Our target is the autoinducer 2-degrading protein LsrG from Thalassoglobus: MFIVTVNFKAKPDKIEEFREAILFQAKSSRDNEAGCQQFDVVISQDDPSRFFVYEIYDDAAAFEVHKNSPHSAITGERVPDLIEERDLQIWTKIDG

Our starting binder is a nanobody of 118 residues: QVKLEESGGGLVQAGGSLRLSCAASGSTISSFIVGWFRQAPGKEREFVADISSSGIFIYYADSVKGRFTIYRDNYKNTVYLQMNSLKPEDTAVYYCNALHLYTLEKYWGQGTQVTVSS

Here is the predicted structure of the unmutated complex.
């Protein structure tokens, strides 16, 4: 399994637009990518501008499909203007 | 309780047009990301189109791009799918689907039949 985590900090005045964008992305990936096993979006209980995204793909090739998807391009044009911070990390699942 | 009701299906000749409606009750549609899916007999359900709550993000399946248009009218609490240049392969039951932005609850309508004759 190919696991991706992303921490976002949305700009204070853009939290609602970012929420819309990331939830649209999550729904589109779950609906349209055969290699997307899971795409979860959660928000911090302490800071409403902080989002954590947990993504599971079949393999690295499935993640490449995700990155090159038209729905990813649609949201990717807007997201940089909505956020202050983005930290993406890639993991390998070792149990389960 | 939120309910989604599709309407506007029917029998149409190839090359014709239909407009499907997905009307919400029990909550405002403005809080939802709404999509259309379709399922032909003996086939898996397939994605048709999505529209975000504000209407800023819109995505179409390749098979319908340029022929179908998804749009919303929040005053009427309804999302529409305008289907032009219909083909026999567009024959299916069409379902609307909604994801609530804040509760994250998901809803499906019961479907509307579209039949395109040659």
């Amino acid at each position: 399994m190919f696991i991706v985590t992303v921490n976002f900090k949305a700009k204070p005045d853009k939290i609602e637009e970012f929420r819309e964008a990331i939830l649209f992305q999550a729904k589109s990936s779950r609906d349209n990518e055969a290699g997307c096993q899971q795409f979860d979006v959660v928000i911090s209980q302490d800071d409403p501008s902080r989002f954590f995204v947990y993504e599971i793909y079949d393999d690295a090739a499935a993640f490449e499909v995700h990155k090159n998807s038209p729905h990813s391009a649609i949201t990717g044009e807007r997201v940089p203007d909505l956020i202050e911070e983005r930290d993406l990390q890639i993991w390998t699942k070792i149990d389960g | 309780q939120v309910k989604l009701e599709e309407s506007g299906g029917g029998l149409v000749q190839a090359g014709g047009s239909l407009r499907l409606s997905c009307a919400a009750s029990g909550s405002t549609i403005s809080s939802f990301i709404v999509g259309w899916f379709r399922q032909a007999p003996g086939k898996e359900r397939e994605f048709v189109a999505d529209i975000s709550s504000s209407g800023i993000f819109i995505y179409y399946a390749d098979s319908v791009k340029g022929r179908f248009t998804i749009y919303r009218d929040n005053y009427k609490n309804t999302v529409y799918l305008q289907m032009n240049s219909l083909k026999p392969e567009d024959t299916a039951v069409y379902y609307c689907n909604a994801l609530h932005l804040y509760t994250l609850e998901k809803y499906w309508g019961q479907g509307t039949q579209v039949t395109v004759s040659s």

The site lies on the target's helices, in two stretches running from E16 to N32 and from P70 to R78. It mixes nonpolar side chains, such as L23, F24 and I74, with charged ones, such as E20, K27, R30 and D31. The nanobody meets it mainly with CDR2 and CDR3, helped by CDR1 and the framework. Residues are numbered sequentially along each chain, without an antibody numbering scheme.

All the structures and effects on binding here are computed by a prediction model, and none is measured at the bench. Each step makes one substitution in the parent sequence, meaning the best design so far.

## Step 1: F57V

We begin in CDR2 with F57V, and predicted affinity is much lower. In the parent sequence, the phenylalanine ring touches both stretches of the site, with target A21 and F24 on one side and I74, T75 and R78 on the other. With valine, the nanobody cannot be placed reliably, so we have no new contacts to inspect. A reasonable inference is that valine is too short to span that surface.

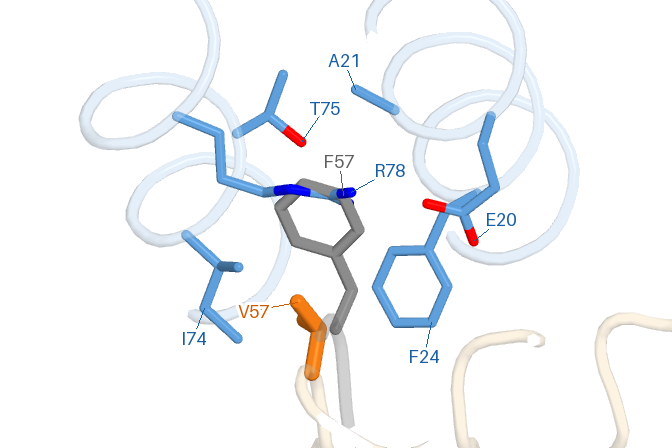
F57V, with the old side chain in gray, the new one in orange, and target E20, A21, F24, I74, T75 and R78 in blue. The close-ups each come from a single predicted structure, whose polar contacts are dashed; the text goes by what most predictions agree on, which may be fewer bonds.

## Step 2: D50W

The D50W variant, also in CDR2, is expected to be a far weaker binder. The aspartate rests against target F24 and forms a salt bridge with K27, although it also sits near the negative charge of target D31. Tryptophan yields no trustworthy model of the complex. It removes the charge and adds a great deal of bulk, and we cannot separate those effects here.

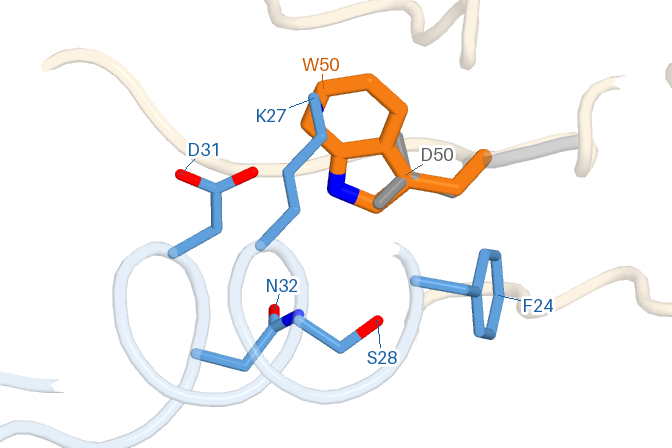
D50W laid onto the parent's pose, beside target F24, K27, S28, D31 and N32.

## Step 3: L99W

Moving to CDR3, L99W gives a much lower predicted affinity. Leucine lies against target K27, a reminder that lysine offers a nonpolar stem as well as a charged tip. The variant has no dependable binding geometry. Perhaps the large indole ring does not fit where leucine does.

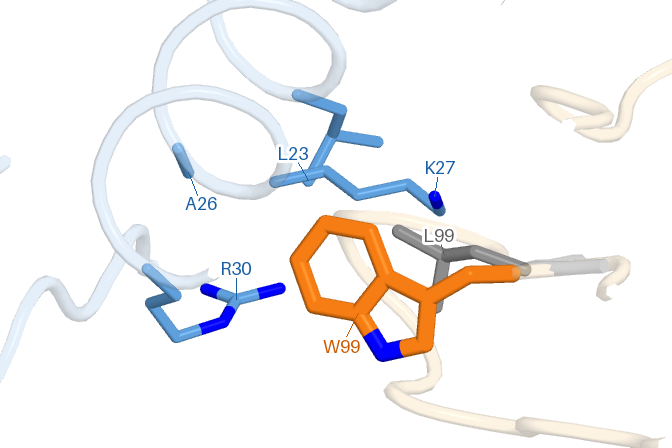
L99W superimposed on the parent's pose, with target L23, A26, K27 and R30.

## Step 4: I56A

With I56A in CDR2, predicted affinity is higher. The isoleucine only grazes target E17 and R78, and the alanine makes no consistent contact with the target, so the contacts do not explain the gain. Trimming a branched side chain might help the loop settle, but that is a guess. I56A is carried forward in the parent sequence.

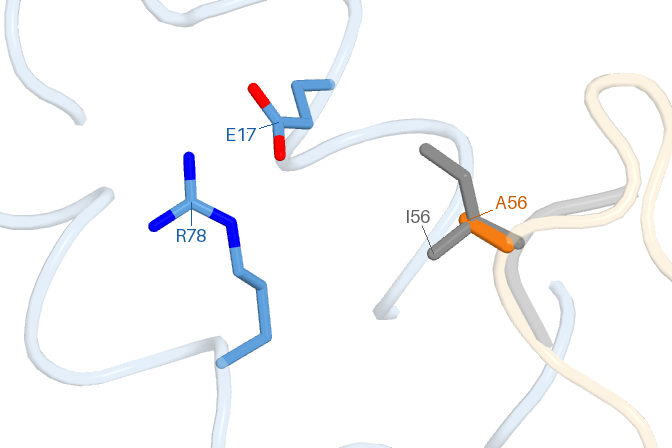
I56A near target E17 and R78.

## Step 5: S54G

S54G, in the same loop, is expected to make a much weaker binder. Serine hydrogen-bonds to target E20 through both its backbone and its side chain, whereas glycine keeps only the backbone bond. A carboxylate is well served by donors gathered around it, so the missing hydroxyl probably matters. Glycine may also make the loop more flexible and costlier to hold in place.

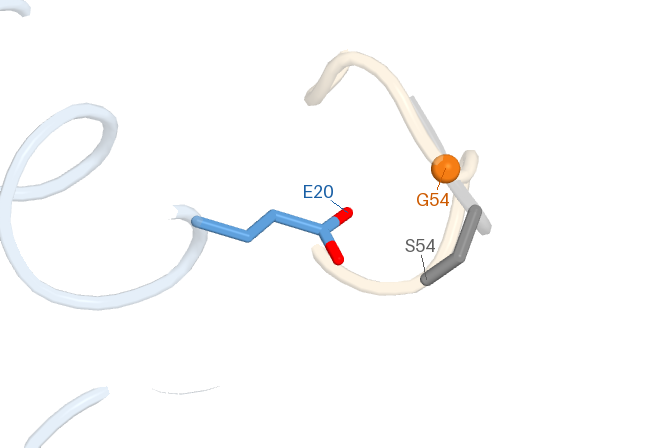
S54G beside target E20.

## Step 6: Y59M

Predicted affinity is lower for the CDR2 substitution Y59M. In the current parent sequence, tyrosine sits against target F24, P70, H71 and I74. Methionine reaches those same residues, so the list of neighbors does not account for the loss. One possibility is that a flexible chain holds this patch less firmly than a rigid ring.

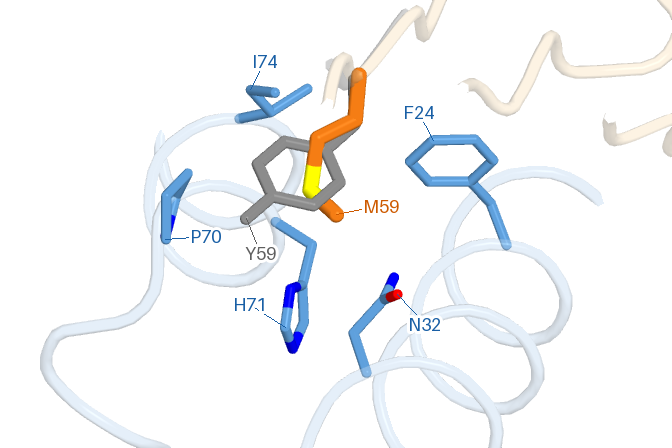
Y59M among target F24, N32, P70, H71 and I74.

## Step 7: F57I

Back at position 57, F57I leaves predicted affinity far lower. The parent's ring touches target E20, A21, F24, I74, T75 and R78. Isoleucine keeps A21, F24 and R78 but loses the others. Being hydrophobic is apparently not enough here, and the reach and flat face of the ring seem to count.

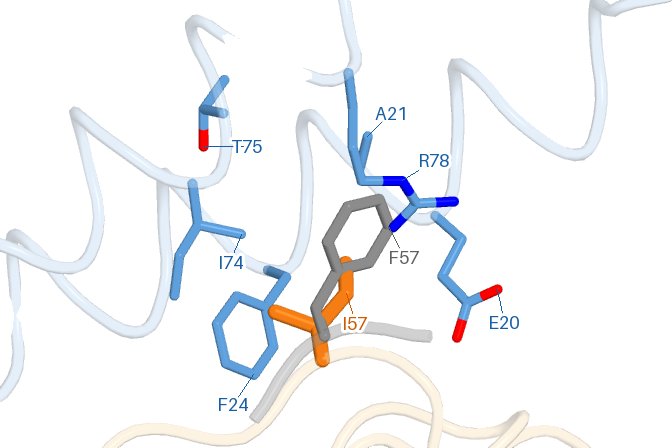
F57I with target E20, A21, F24, I74, T75 and R78.

## Step 8: S53V

The nanobody with S53V in CDR2 is expected to be a weaker binder. Serine makes backbone and side-chain hydrogen bonds to target E20, while valine merely leans on it. Elsewhere, binder L101 gains contact with target R19, and binder Y59 loses contact with target F24. The likely cost is having a nonpolar group beside a carboxylate where there were hydrogen bonds.

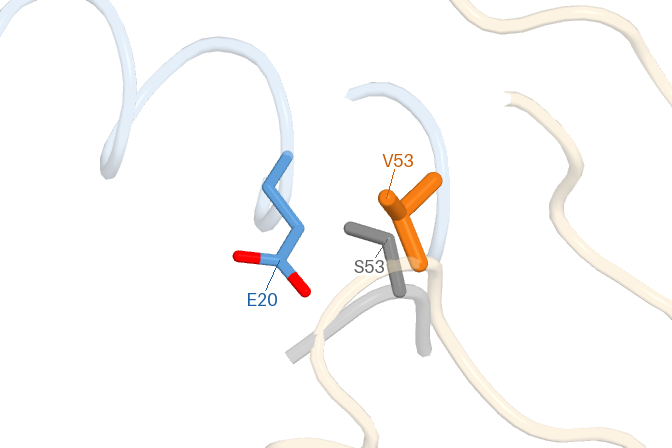
S53V next to target E20.

## Step 9: F57S

For F57S, predicted affinity is much lower. The ring that links the target's F24 region to its I74 region gives way to a small polar group, and no reliable placement of the nanobody emerges. Taken with valine and isoleucine, this suggests that position 57 needs to cover a broad surface.

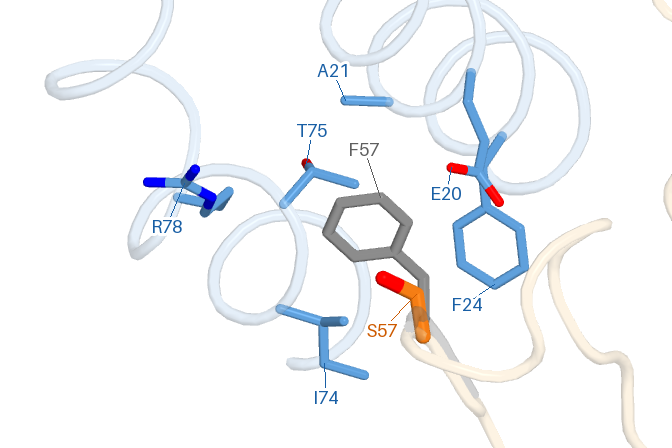
F57S laid onto the parent's pose, among target E20, A21, F24, I74, T75 and R78.

## Step 10: L101D

In CDR3, L101D is expected to give a weaker binder. Aspartate preserves leucine's backbone hydrogen bond to target R19 and its contact with target L23. The losses appear elsewhere: binder S53 gives up its hydrogen bonds to target E20, and binder Y102 no longer rests against target E16. A new negative charge near these glutamates may shift the interface, and aspartate is also a poor chemical match for the target's leucine.

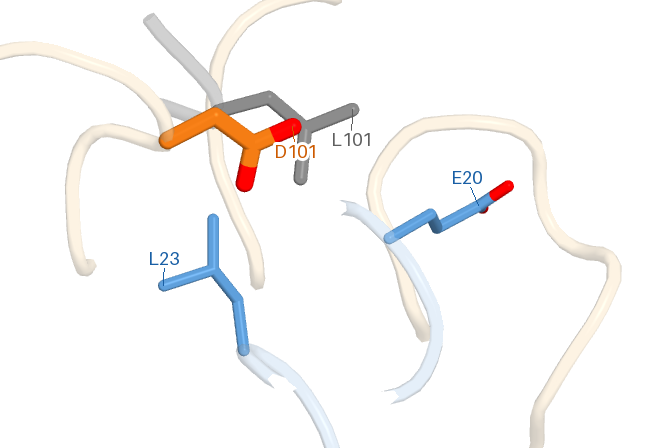
L101D with target E20 and L23.

## Step 11: S54R

When we make S54R, predicted affinity is lower. Arginine keeps the backbone bond to target E20, lies against that residue, and replaces serine's hydroxyl bond with a salt bridge. Binder G55 and A56 also gain backbone bonds to E20. However, binder S53 loses its bonds to that glutamate, and binder L101 loses its backbone bond to target R19.

So an attractive new salt bridge can accompany a net loss. The loop seems to rearrange, with partial compensation that may explain why arginine costs less than glycine.

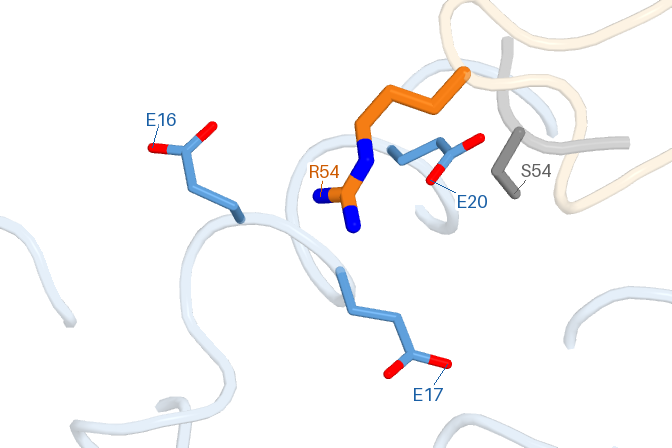
S54R near target E16, E17 and E20.

## Step 12: Y59I

Y59I leaves predicted affinity about the same. Isoleucine retains tyrosine's contacts with target F24, P70 and H71 but misses I74, and binder F57 loses touch with target T75. In return, binder F47 meets target D31, and binder D50 hydrogen-bonds to target S28. These changes may cancel out. A ring appears optional here, and isoleucine may fare better than methionine because it is stiffer. The parent sequence keeps tyrosine.

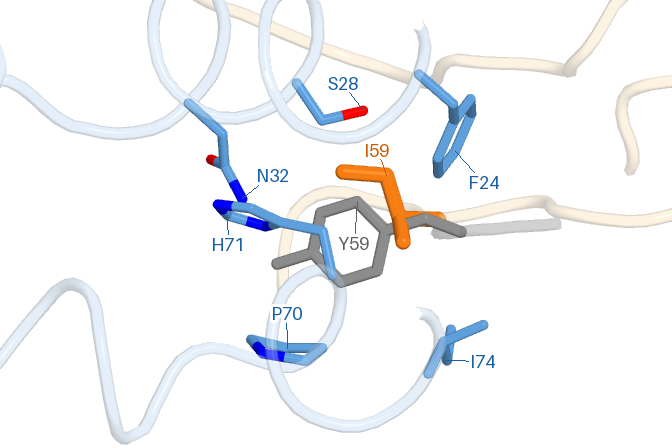
Y59I among target F24, S28, N32, P70, H71 and I74.

## Step 13: S53K

With S53K, we expect a far weaker binder. Serine hydrogen-bonds to target E20, and a lysine might seem a natural partner for that glutamate, yet the variant gives no convincing bound arrangement. Together with valine, this suggests that position 53 needs a compact hydrogen-bond donor, which an opposite charge on a long chain cannot replace.

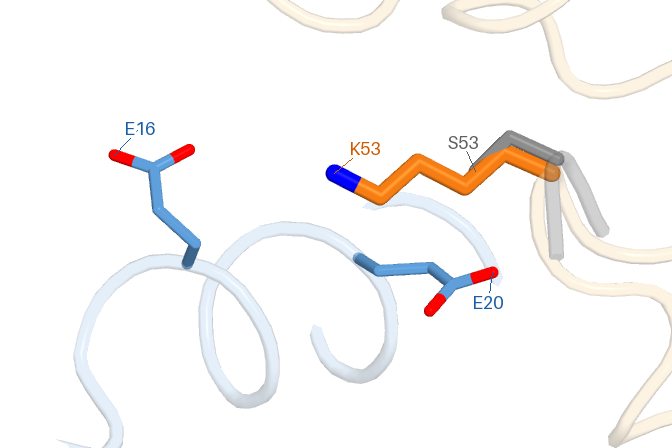
S53K superimposed on the parent's pose, beside target E16 and E20.

## Step 14: K106E

K106E reverses a charge in CDR3, and predicted affinity is higher. The lysine sits close to target R30, positive against positive. Glutamate removes that pairing, though it has a like-charged neighbor of its own in target D31, and the salt bridge from binder D50 to target K27 disappears. Relief of the repulsion with R30 plausibly outweighs these costs, although the contacts alone do not settle it. K106E joins I56A in the parent sequence.

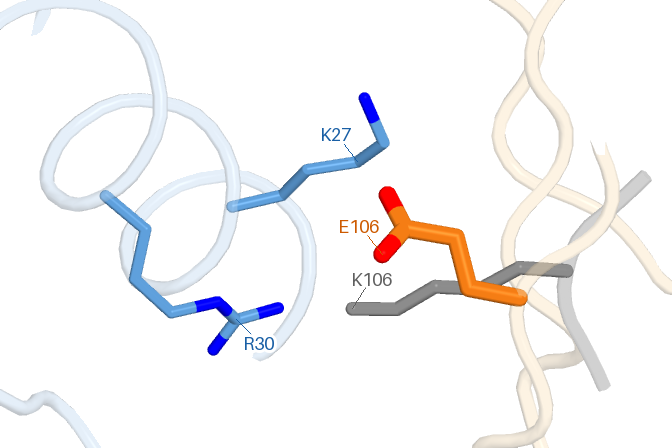
K106E with target K27 and R30.

## Step 15: F57Y

Predicted affinity is essentially unchanged by F57Y. Tyrosine touches the same target residues as phenylalanine: E20, A21, F24, I74, T75 and R78. This supports the idea that the aromatic ring is what matters, with the hydroxyl tolerated but adding no evident benefit. Phenylalanine stays in the parent sequence.

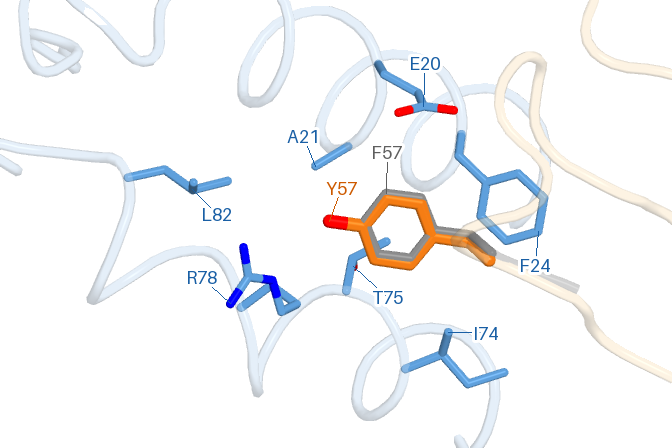
F57Y among target E20, A21, F24, I74, T75, R78 and L82.

## Step 16: L99E

The CDR3 variant L99E is expected to be a weaker binder. Like leucine, glutamate lies against target K27. It also adds a salt bridge to target R30, and the bridge from binder D50 to target K27 returns. These contacts look favorable and do not explain the result. Possibly the cost of stripping water from a carboxylate exceeds what the bridges repay. With tryptophan also disfavored, a medium-sized nonpolar side chain seems to suit this position, and leucine stays.

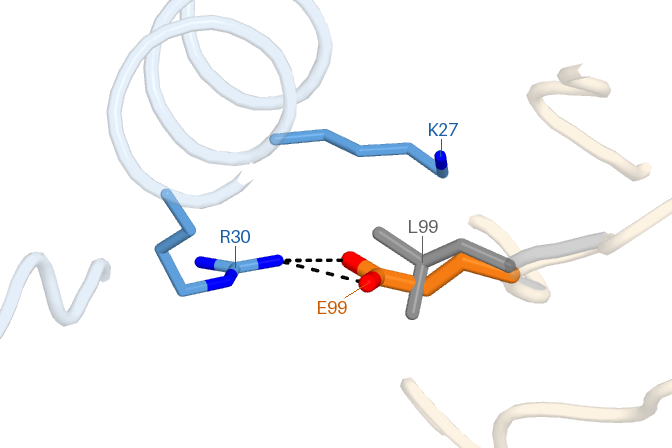
L99E beside target K27 and R30.

## The resulting design

The best design overall carries I56A/K106E: QVKLEESGGGLVQAGGSLRLSCAASGSTISSFIVGWFRQAPGKEREFVADISSSGAFIYYADSVKGRFTIYRDNYKNTVYLQMNSLKPEDTAVYYCNALHLYTLEEYWGQGTQVTVSS

Its predicted affinity is much higher than that of the starting nanobody, and its interface is modelled with moderate confidence.

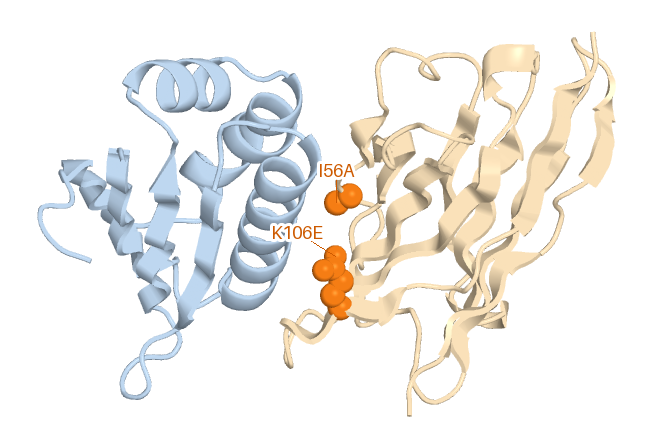
The whole final complex, with the target in pale blue, the binder in pale orange, and the I56A/K106E side chains as orange spheres.

So what does this target want from a binder? The predictions favor an aromatic ring, phenylalanine or tyrosine, at binder position 57, spanning the surface from target F24 to I74 and R78. They favor serines at binder 53 and 54, which join the untested S52 in hydrogen-bonding to target E20. Binder position 59 accepts tyrosine or isoleucine more readily than methionine. Leucine is preferred at binder 99 and 101, against target K27 and L23, and aspartate is preferred to tryptophan at binder 50. Around these contacts, the predictions favor a small alanine at binder 56 and glutamate over lysine at binder 106, near target R30.

They argue against removing the ring at binder 57, putting tryptophan at 50 or 99, or making the leucines at 99 and 101 acidic. They also disfavor trading the serines at 53 and 54 for residues that lack a compact side-chain donor, even when the replacement offers a salt bridge.